The nanobody in this study covered a mixed surface on a DJ-1/PfpI domain-containing protein from Bacillales. On one side lay polar loops and a short stretch of strand. In the middle was a loop bearing a methionine and an aspartate, and beyond it were helices offering hydrophobic side chains.

Target sequence: MKKTAILLYPQFSEYELSVALSILMQGNKPSVTVGLNHQPIKGESGLSCLVDSSVDEIKFSEFDSLLLPGCMDVMTFIKEPKLTEFVKQVNSSETVIASISSSPLLLAKAGLLRGRKFTVGLTEEAIENLGVFEKENYSEDVVVKDGNIITARGRGFIRFGIEFGKALKLTFDESWYKE

Starting nanobody: QVQLVESGGGLVQAGDSLRLSCAASGRTFGSIADGWFRQALGKEREFVAVINTVNDYTYYTDSVKGRFTISRDNAKNTVYLQMNSLKPEDTAVYYCARIPRGFQFSFLGTSDADYWGQGTQVTVSS

Co-folded model of the target and the binder:
Amino acid sequence: MKKTAILLYPQFSEYELSVALSILMQGNKPSVTVGLNHQPIKGESGLSCLVDSSVDEIKFSEFDSLLLPGCMDVMTFIKEPKLTEFVKQVNSSETVIASISSSPLLLAKAGLLRGRKFTVGLTEEAIENLGVFEKENYSEDVVVKDGNIITARGRGFIRFGIEFGKALKLTFDESWYKE
Amino acid sequence: QVQLVESGGGLVQAGDSLRLSCAASGRTFGSIADGWFRQALGKEREFVAVINTVNDYTYYTDSVKGRFTISRDNAKNTVYLQMNSLKPEDTAVYYCARIPRGFQFSFLGTSDADYWGQGTQVTVSS
């Protein structure tokens, strides 16, 4: 079974990964955390993480999916071309990509949202000012799936995780995440 | 109720340094970040610097990056702004602010803050 790449960066939103990670575990999906380098990463709520690998060390043929949390500092997505290049290199027509909150900005910068319906956890003003989104394809829905790409707003992290697990065709009990 | 009190402002010459302090008192609910904003005469209040209250991650507006340093002392419930290499363009009333939740560092505005101090004047001459 090919692996899921989980891309981490400073100030990533830990809670947005919670259900998706639990579902990967239930489905026995191997995963690799990937950072810009091996320096410890602090999430927005203070969780300290050491990644399994870096963007420079990945063998892309081992992956069939990508999981992207949001972060408080979107300048990371803007100023780090290695993140954009990593996303481009992992992507194929069959790669399942799940991107939540602010991280769809990285997909847009990589050109992966062209012609695709999407949502993003940014204000409409930010979407316009950043200039990389096709606004006619923007949806206010909490979770949007268009082909192999799932985008979501941060508050949709439960549905986001469930849709990711379904897209990967994993076996899991989604009723575990329902109130 | 939260009170935020700034101190450390004053009149200095270009190239000088100042250190601003913001002490919080009273009851507080959780905050995600503490920030500094400034307002020059005739201009809108603008973001200067912010620090995450948990992990000390910092973000600065471009015009002060490399010259200003924000820091916290959690034991004293105080946030600082060290301002080096001051320029006349830095002349403003400086306000500290508490930022309670869900924001993007790159897009911080006055609507993100729920409590403000009364401000301290910084004037940089020549």
């Amino acid at each position: 079974m090919k692996k899921t790449a989980i891309l981490l960066y400073p100030q990533f939103s830990e809670y947005e990964l919670s259900v998706a990670l639990s579902i990967l575990m239930q489905g026995n999906k191997p995963s690799v955390t990937v950072g810009l380098n091996h320096q410890p990463i602090k999430g927005e709520s203070g969780l300290s993480c050491l990644v399994d690998s870096s963007v420079d060390e990945i063998k892309f043929s081992e992956f069939d999916s990508l999981l992207l949390p949001g972060c408080m500092d979107v300048m990371t997505f803007i100023k780090e071309p290695k993140l954009t290049e990593f996303v481009k290199q992992v992507n194929s027509s069959e790669t399942v990509i799940a991107s939540i909150s602010s991280s769809p900005l990285l997909l847009a910068k990589a050109g992966l949202l062209r012609g695709r319906k999407f949502t993003v956890g940014l204000t409409e003003e930010a979407i316009e000012n950043l200039g990389v989104f096709e606004k006619e394809n923007y949806s206010e829905d909490v979770v949007v799936k268009d082909g192999n790409i799932i985008t979501a707003r941060g508050r949709g992290f439960i549905r986001f995780g469930i849709e990711f697990g379904k897209a990967l065709k994993l076996t899991f009990d989604e009723s575990w995440y329902k109130e | 109720q939260v009170q935020l009190v700034e101190s450390g402002g004053g009149l200095v010459q270009a190239g000088d340094s100042l250190r601003l302090s913001c002490a919080a008192s009273g009851r507080t609910f959780g905050s995600i970040a503490d920030g500094w904003f400034r307002q020059a005469l005739g201009k809108e209040r603008e973001f200067v610097a912010v620090i995450n209250t948990v992990n000390d991650y910092t973000y600065y507006t471009d015009s002060v990056k490399g010259r200003f340093t924000i820091s916290r002392d959690n034991a004293k419930n105080t946030v600082y702004l060290q301002m080096n290499s001051l320029k006349p363009e830095d002349t403003a009333v400086y306000y500290c602010a508490r930022i309670p939740r869900g924001f993007q560092f790159s897009f911080l505005g006055t609507s993100d803050a729920d409590y403000w101090g009364q401000g301290t004047q910084v004037t940089v001459s020549s």

Residues are numbered sequentially along each chain, not by an antibody scheme. In the starting design, the nanobody's CDR2 loop faced the target's Gln11 and Lys42 to Ser45, and also reached Asp73 and Met75. CDR3 lay along the target's Cys71 to Met75 and extended to Ala126 and Leu130, while CDR1 touched Met72.

Every mutation was made in the nanobody, and each design was compared with the best one so far, called the template. All structures and outcomes here came from computation, so they are predictions that no experiment has checked.

## Gln104→Asn

Gln104→Asn, in CDR3, was predicted to weaken binding. The glutamine had hydrogen-bonded to the target's backbone at Cys71 and Val74 and packed against Met72 and Val74. Asparagine kept only the packing on Val74. It carries the same amide on a side chain one carbon shorter, so it probably could not reach the backbone.

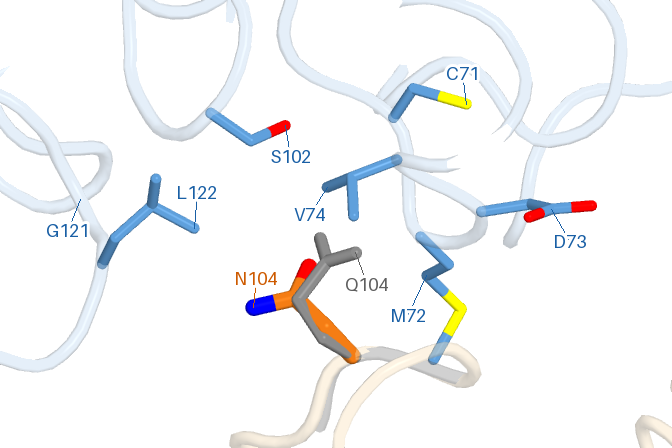
Gln104→Asn beside the target's Cys71 to Val74, with the old side chain in gray, the new one in orange and target residues in blue. Dashes in these pictures mark polar contacts in a single prediction; the text follows the consensus of the predictions, so the two can differ.

## Phe107→Glu

Phe107→Glu, also in CDR3, gave a far poorer predicted binder. The phenylalanine ring had rested on the target's Val74, Ala126 and Leu130, all hydrophobic helix residues. With glutamate, the nanobody had no reliable placement on the target. That patch offers a charged group little to replace the water it would have to shed.

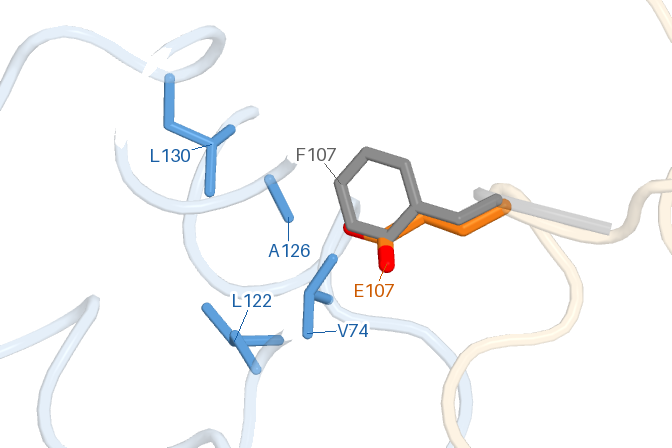
Phe107→Glu, laid onto the earlier design's pose, near the target's Val74, Leu122, Ala126 and Leu130.

## Pro100→Arg

Pro100→Arg was predicted to strengthen binding, and this design became the template. Neither residue made a lasting contact with the target from this CDR3 position, so the contacts did not explain the gain. Removing proline's backbone constraint may have helped the loop settle.

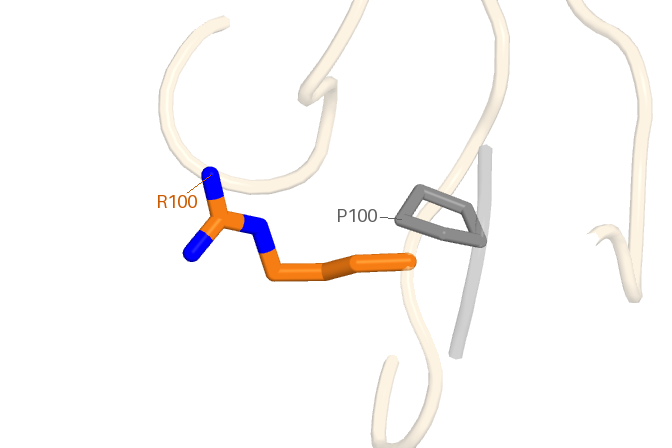
Pro100→Arg, with no target residue close enough to be drawn.

## Asn52→Lys, Ile99→Leu and Gln104→Asp

Combining Asn52→Lys in CDR2 with Ile99→Leu and Gln104→Asp in CDR3 made a much poorer predicted binder, with no dependable pose. In the template, Asn52 hydrogen-bonded to the target's Gln11 and the backbone of Glu44. Gln104 bonded to the Cys71 and Val74 backbone and packed on Met72, Val74 and Leu122, while Ile99 had no regular contact. Polar contacts in both loops were put at risk, but this design could not show which mutation was responsible.

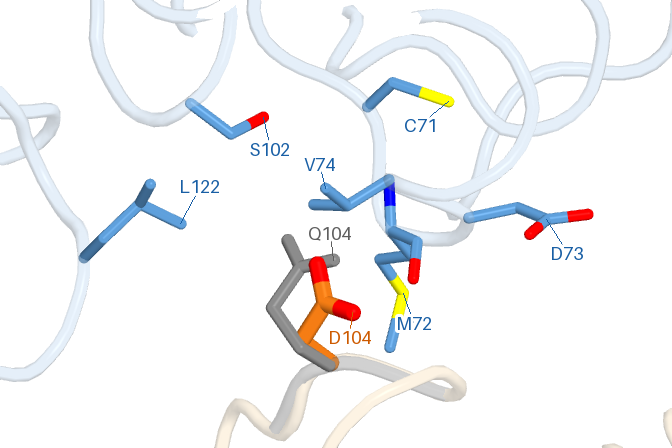
Gln104→Asp near the target's Cys71 to Val74, Ser102 and Leu122.

## Phe107→Pro

With Phe107→Pro, predicted binding weakened sharply, and again no convincing pose emerged. Proline is uncharged, but its small ring is unlikely to span the target's Val74, Ala126 and Leu130, and it restricts the backbone. Taken with the glutamate result, this suggested that the patch needed a large hydrophobic side chain to cover it.

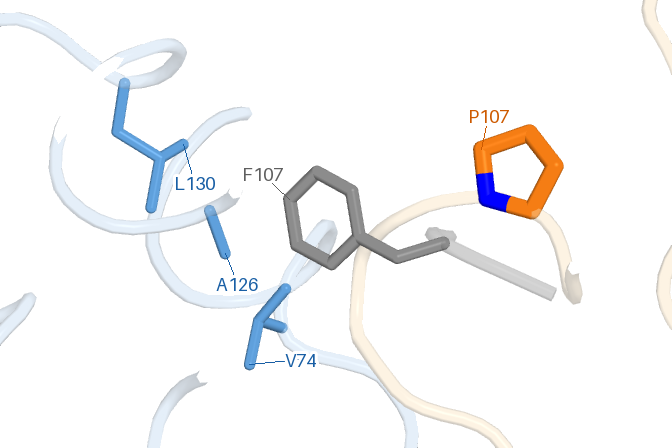
Phe107→Pro, laid onto the earlier design's pose, near the target's Val74, Ala126 and Leu130.

## Phe105→Leu

The CDR3 mutation Phe105→Leu was predicted to weaken binding greatly. Yet leucine, like phenylalanine, packed on the target's Met72 and Asp73 and kept the backbone-to-backbone hydrogen bond with Met72. The nanobody's Ser106 even gained a hydrogen bond to Asp73. The contacts did not account for the loss, though a broad, flat ring may fit this loop more closely than a branched chain.

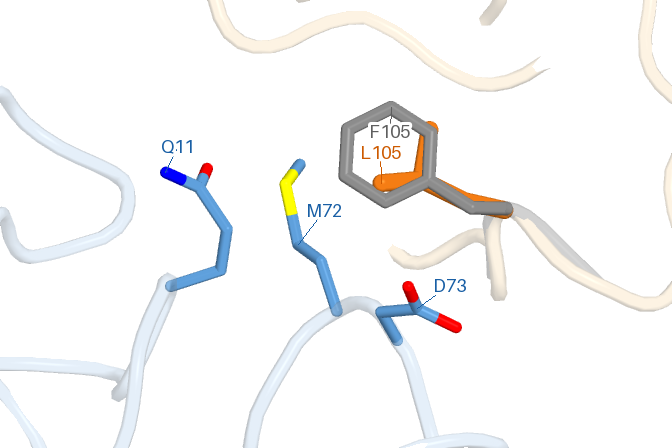
Phe105→Leu beside the target's Gln11, Met72 and Asp73.

## Asn55→Ser

Asn55→Ser, in CDR2, left predicted binding about the same, and the template stayed. Serine preserved the hydrogen bond to the target's Gln11 and packed on Lys42, but lost asparagine's bond to the Gly43 backbone. A small polar side chain seemed to be enough here.

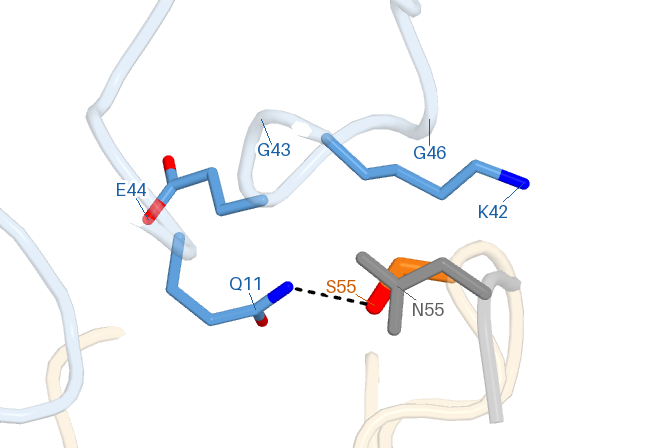
Asn55→Ser near the target's Gln11, Lys42, Gly43 and Glu44.

## Arg100→Ser, Gln104→Ser and Ser106→Ala

Together, the CDR3 mutations Arg100→Ser, Gln104→Ser and Ser106→Ala produced a poorer predicted binder. Position 100 still had no steady contact, and Ala106 packed on the target's Met75 as serine had. Ser104 retained only Val74, losing the backbone hydrogen bonds and the packing on Met72 and Leu122. The nanobody's Val54 also came away from the target's Ser45. The shortened side chain at 104 was a plausible cause, echoing asparagine, but it was not tested apart from the others.

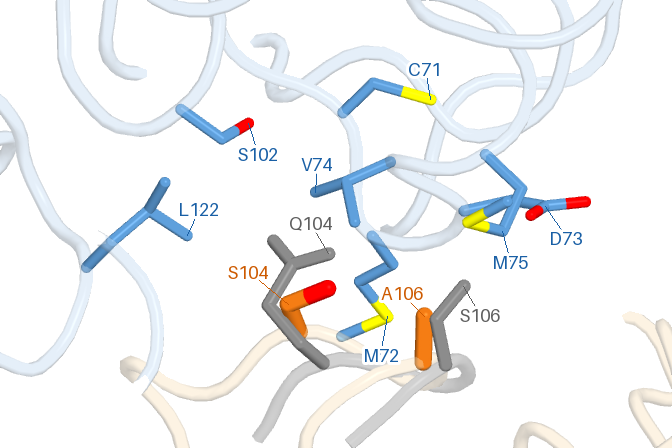
Gln104→Ser and Ser106→Ala near the target's Cys71 to Met75 and Leu122.

## Asn52→Asp

Asn52→Asp made little difference to predicted binding and was not kept. Aspartate only grazed the target's Gln11, giving up the hydrogen bonds to it and to the Glu44 backbone. The nanobody's Tyr59 also lost its packing on Asp73 and Met75. These contacts appeared dispensable, at least when the new residue closely matched asparagine in size and shape.

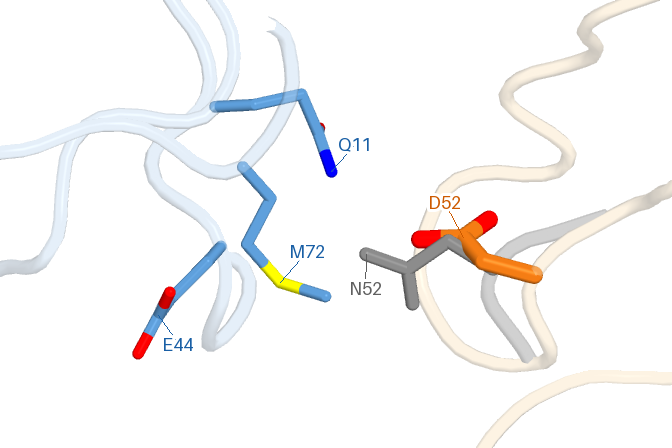
Asn52→Asp beside the target's Gln11, Glu44 and Met72.

## Asn55→Gln

Lengthening the side chain with Asn55→Gln was predicted to weaken binding. Glutamine kept the hydrogen bonds to the target's Gln11 and Gly43, added one to the Glu44 backbone and packed on Lys42. Elsewhere, the nanobody's Tyr59 left Met75, and its framework Lys65 was no longer near the target's like-charged Lys79. The local contacts did not explain the decline. Since serine was tolerated, the extra length may have nudged the nanobody out of position.

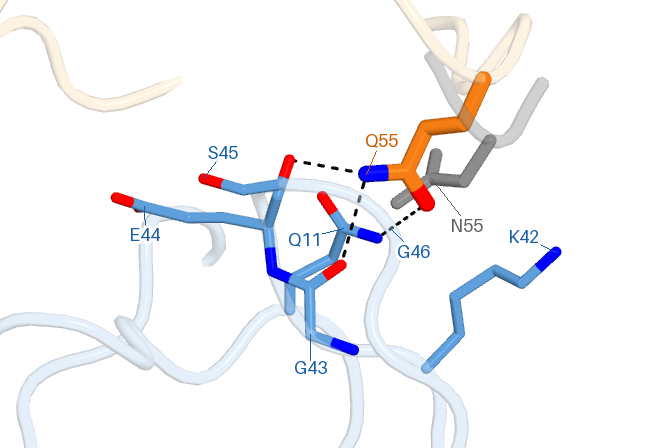
Asn55→Gln beside the target's Gln11 and Lys42 to Gly46.

## Ser31→Thr, Tyr59→His and Ser106→Ala

Ser31→Thr in CDR1, Tyr59→His in CDR2 and Ser106→Ala in CDR3 together gave a better predicted binder, and all were carried into the new template. Position 31 had no consistent target contact before or after. His59 gave up tyrosine's packing on the target's Asp73 and Met75, while Ala106 stayed against Met75. The nanobody's Lys65 also no longer sat near the target's Lys79. Relief of that repulsion could have helped, as could a nonpolar alanine next to methionine. However, each had also appeared in a poorer design, and no single mutation could be credited.

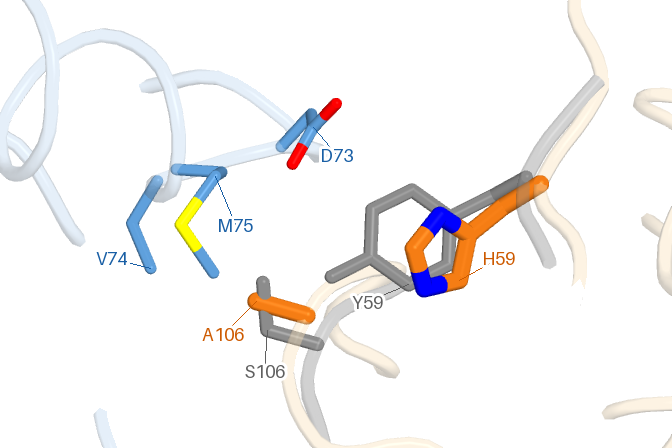
Ser106→Ala and Tyr59→His near the target's Asp73, Val74 and Met75.

## Asn52→Lys

On its own, Asn52→Lys made a far poorer predicted binder. Lysine still hydrogen-bonded to the target's Gln11 and Glu44 backbone and added packing on Met72, but the nanobody's Val54 lost touch with Ser45. Aspartate had shed those hydrogen bonds at no clear cost, whereas lysine kept them and fared badly. The long, positively charged side chain probably fitted the space poorly.

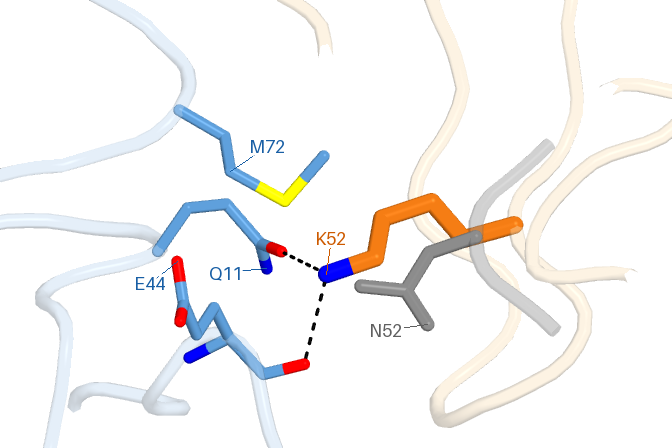
Asn52→Lys beside the target's Gln11, Glu44 and Met72.

## Leu108→Ile

Predicted binding strengthened with Leu108→Ile, which joined the template. Neither side chain made sustained contact with the target, so there was no direct explanation at the interface. Isoleucine branches closer to the backbone and may have steadied CDR3 next to Phe107.

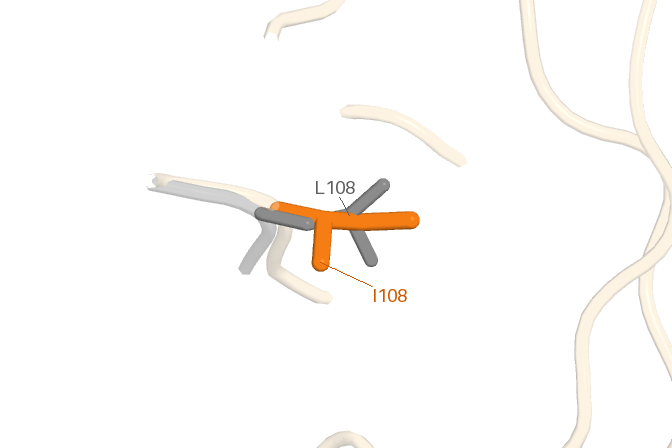
Leu108→Ile, with no target residue near enough to be shown.

## Asn52→Ile

Asn52→Ile was predicted to weaken binding substantially. Isoleucine packed on the target's Met72 but could not hydrogen-bond to Gln11 or Glu44. The nanobody's Ile32 lost its own contact with Met72, and Phe107 came off Val74. Given the aspartate result, the missing hydrogen bonds were unlikely to be the whole cause. A branched, nonpolar group in this polar spot may have disturbed the neighboring loops.

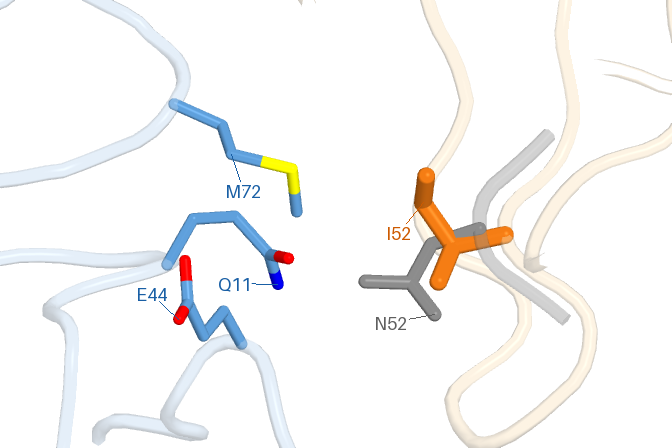
Asn52→Ile near the target's Gln11, Glu44 and Met72.

## Asn52→Tyr

Asn52→Tyr yielded a much poorer predicted binder, for which no trustworthy pose was found. The aromatic ring was probably too bulky for the space where asparagine had met the target's Gln11 and Glu44. Of the replacements tried here, only the compact, polar aspartate had been tolerated.

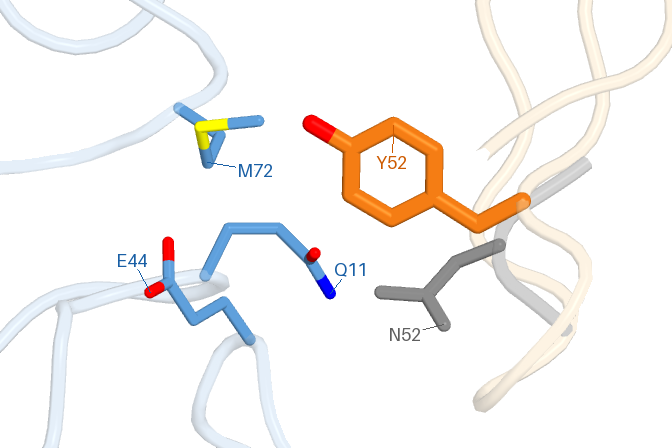
Asn52→Tyr with the target's Gln11, Glu44 and Met72.

## Thr28→Ser

Thr28→Ser, in CDR1, had essentially no effect on predicted binding and was not adopted. Neither residue engaged the target steadily, so removing a methyl group cost no contact.

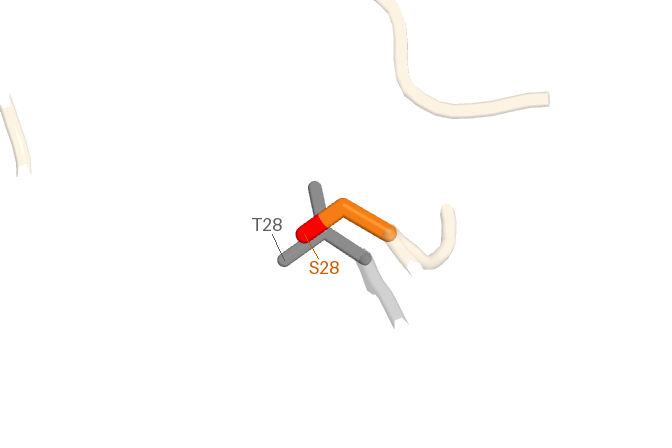
Thr28→Ser, with no target residue within drawing distance.

## Phe29→Pro

After Phe29→Pro, predicted binding was about unchanged, and the template was retained. This CDR1 position had no stable target contact with either residue. The same substitution had been very costly at 107, where the ring lay on the target.

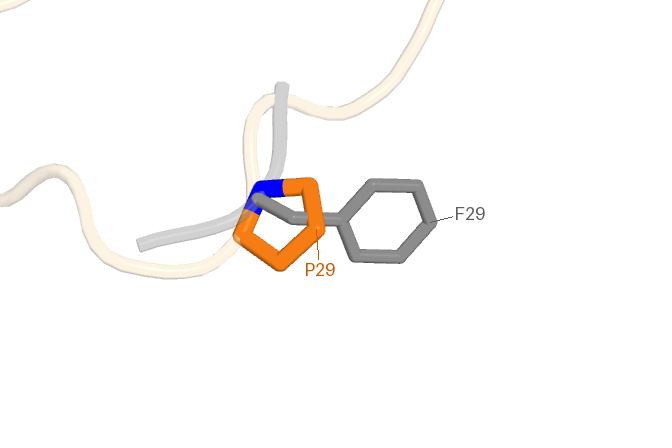
Phe29→Pro, with no target residue close enough to appear.

## Val54→Tyr

The CDR2 mutation Val54→Tyr resulted in a poorer predicted binder and was not kept. Valine had packed on the target's Ser45, whereas tyrosine only brushed Glu44 and Ser45. The larger side chain apparently could not nestle against this loop as valine did.

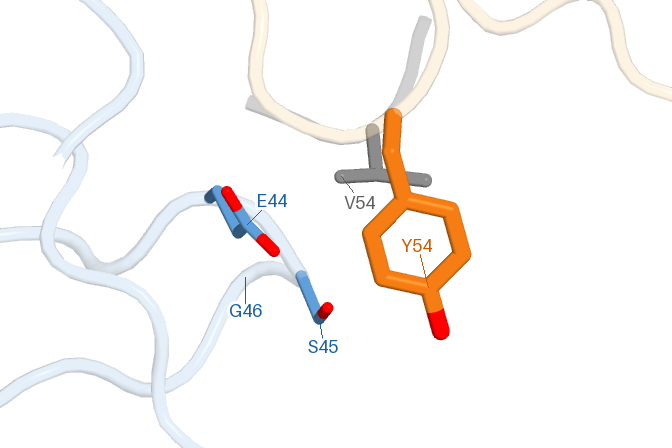
Val54→Tyr beside the target's Glu44, Ser45 and Gly46.

## The final design

The best design was the template established by Leu108→Ile. It carried Ser31→Thr, Tyr59→His, Pro100→Arg, Ser106→Ala and Leu108→Ile, and was a far better predicted binder than the starting nanobody, with a confidently modelled interface. Of the mutated residues, only Ala106 steadily touched the target.

Final nanobody: QVQLVESGGGLVQAGDSLRLSCAASGRTFGTIADGWFRQALGKEREFVAVINTVNDYTHYTDSVKGRFTISRDNAKNTVYLQMNSLKPEDTAVYYCARIRRGFQFAFIGTSDADYWGQGTQVTVSS

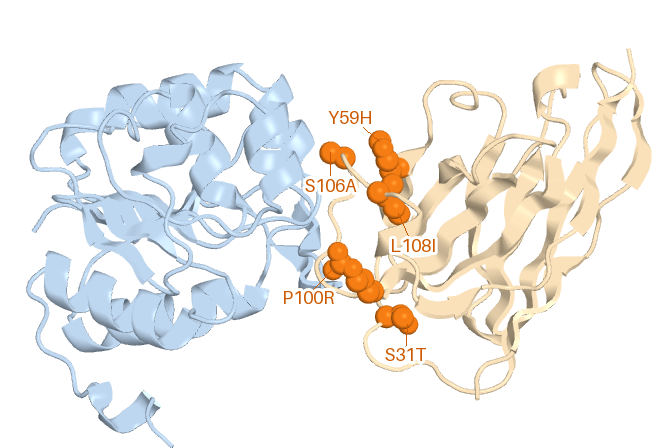
The whole final complex, with the target in pale blue, the nanobody in pale orange and side chains that differ from the start as orange spheres.

## What this target wants from a binder

In CDR3, the predictions favored glutamine at 104, long enough to hydrogen-bond to the target's backbone at Cys71 and Val74. They favored an aromatic ring at 105 against Met72 and Asp73, and a large hydrophobic side chain at 107 over Val74, Ala126 and Leu130. A small residue served at 106, beside Met75. Arg100 and Ile108 were also favored, apparently through indirect effects.

In CDR2, the predictions favored compact side chains: asparagine or aspartate at 52 and asparagine or serine at 55, near the target's Gln11, and valine at 54 against Ser45. The nanobody's Ile32 and Phe103 packed on Met72, and its Tyr57 on Gln11 and Asp73, but these were never varied.

The changes to avoid, on these predictions, were shortening 104, swapping the ring at 105 for leucine, putting glutamate or proline at 107, enlarging 54 or 55, and placing a long, bulky or hydrophobic residue at 52. Extra contacts did not reliably improve predicted binding, and side chains that fitted the available space appeared to matter more.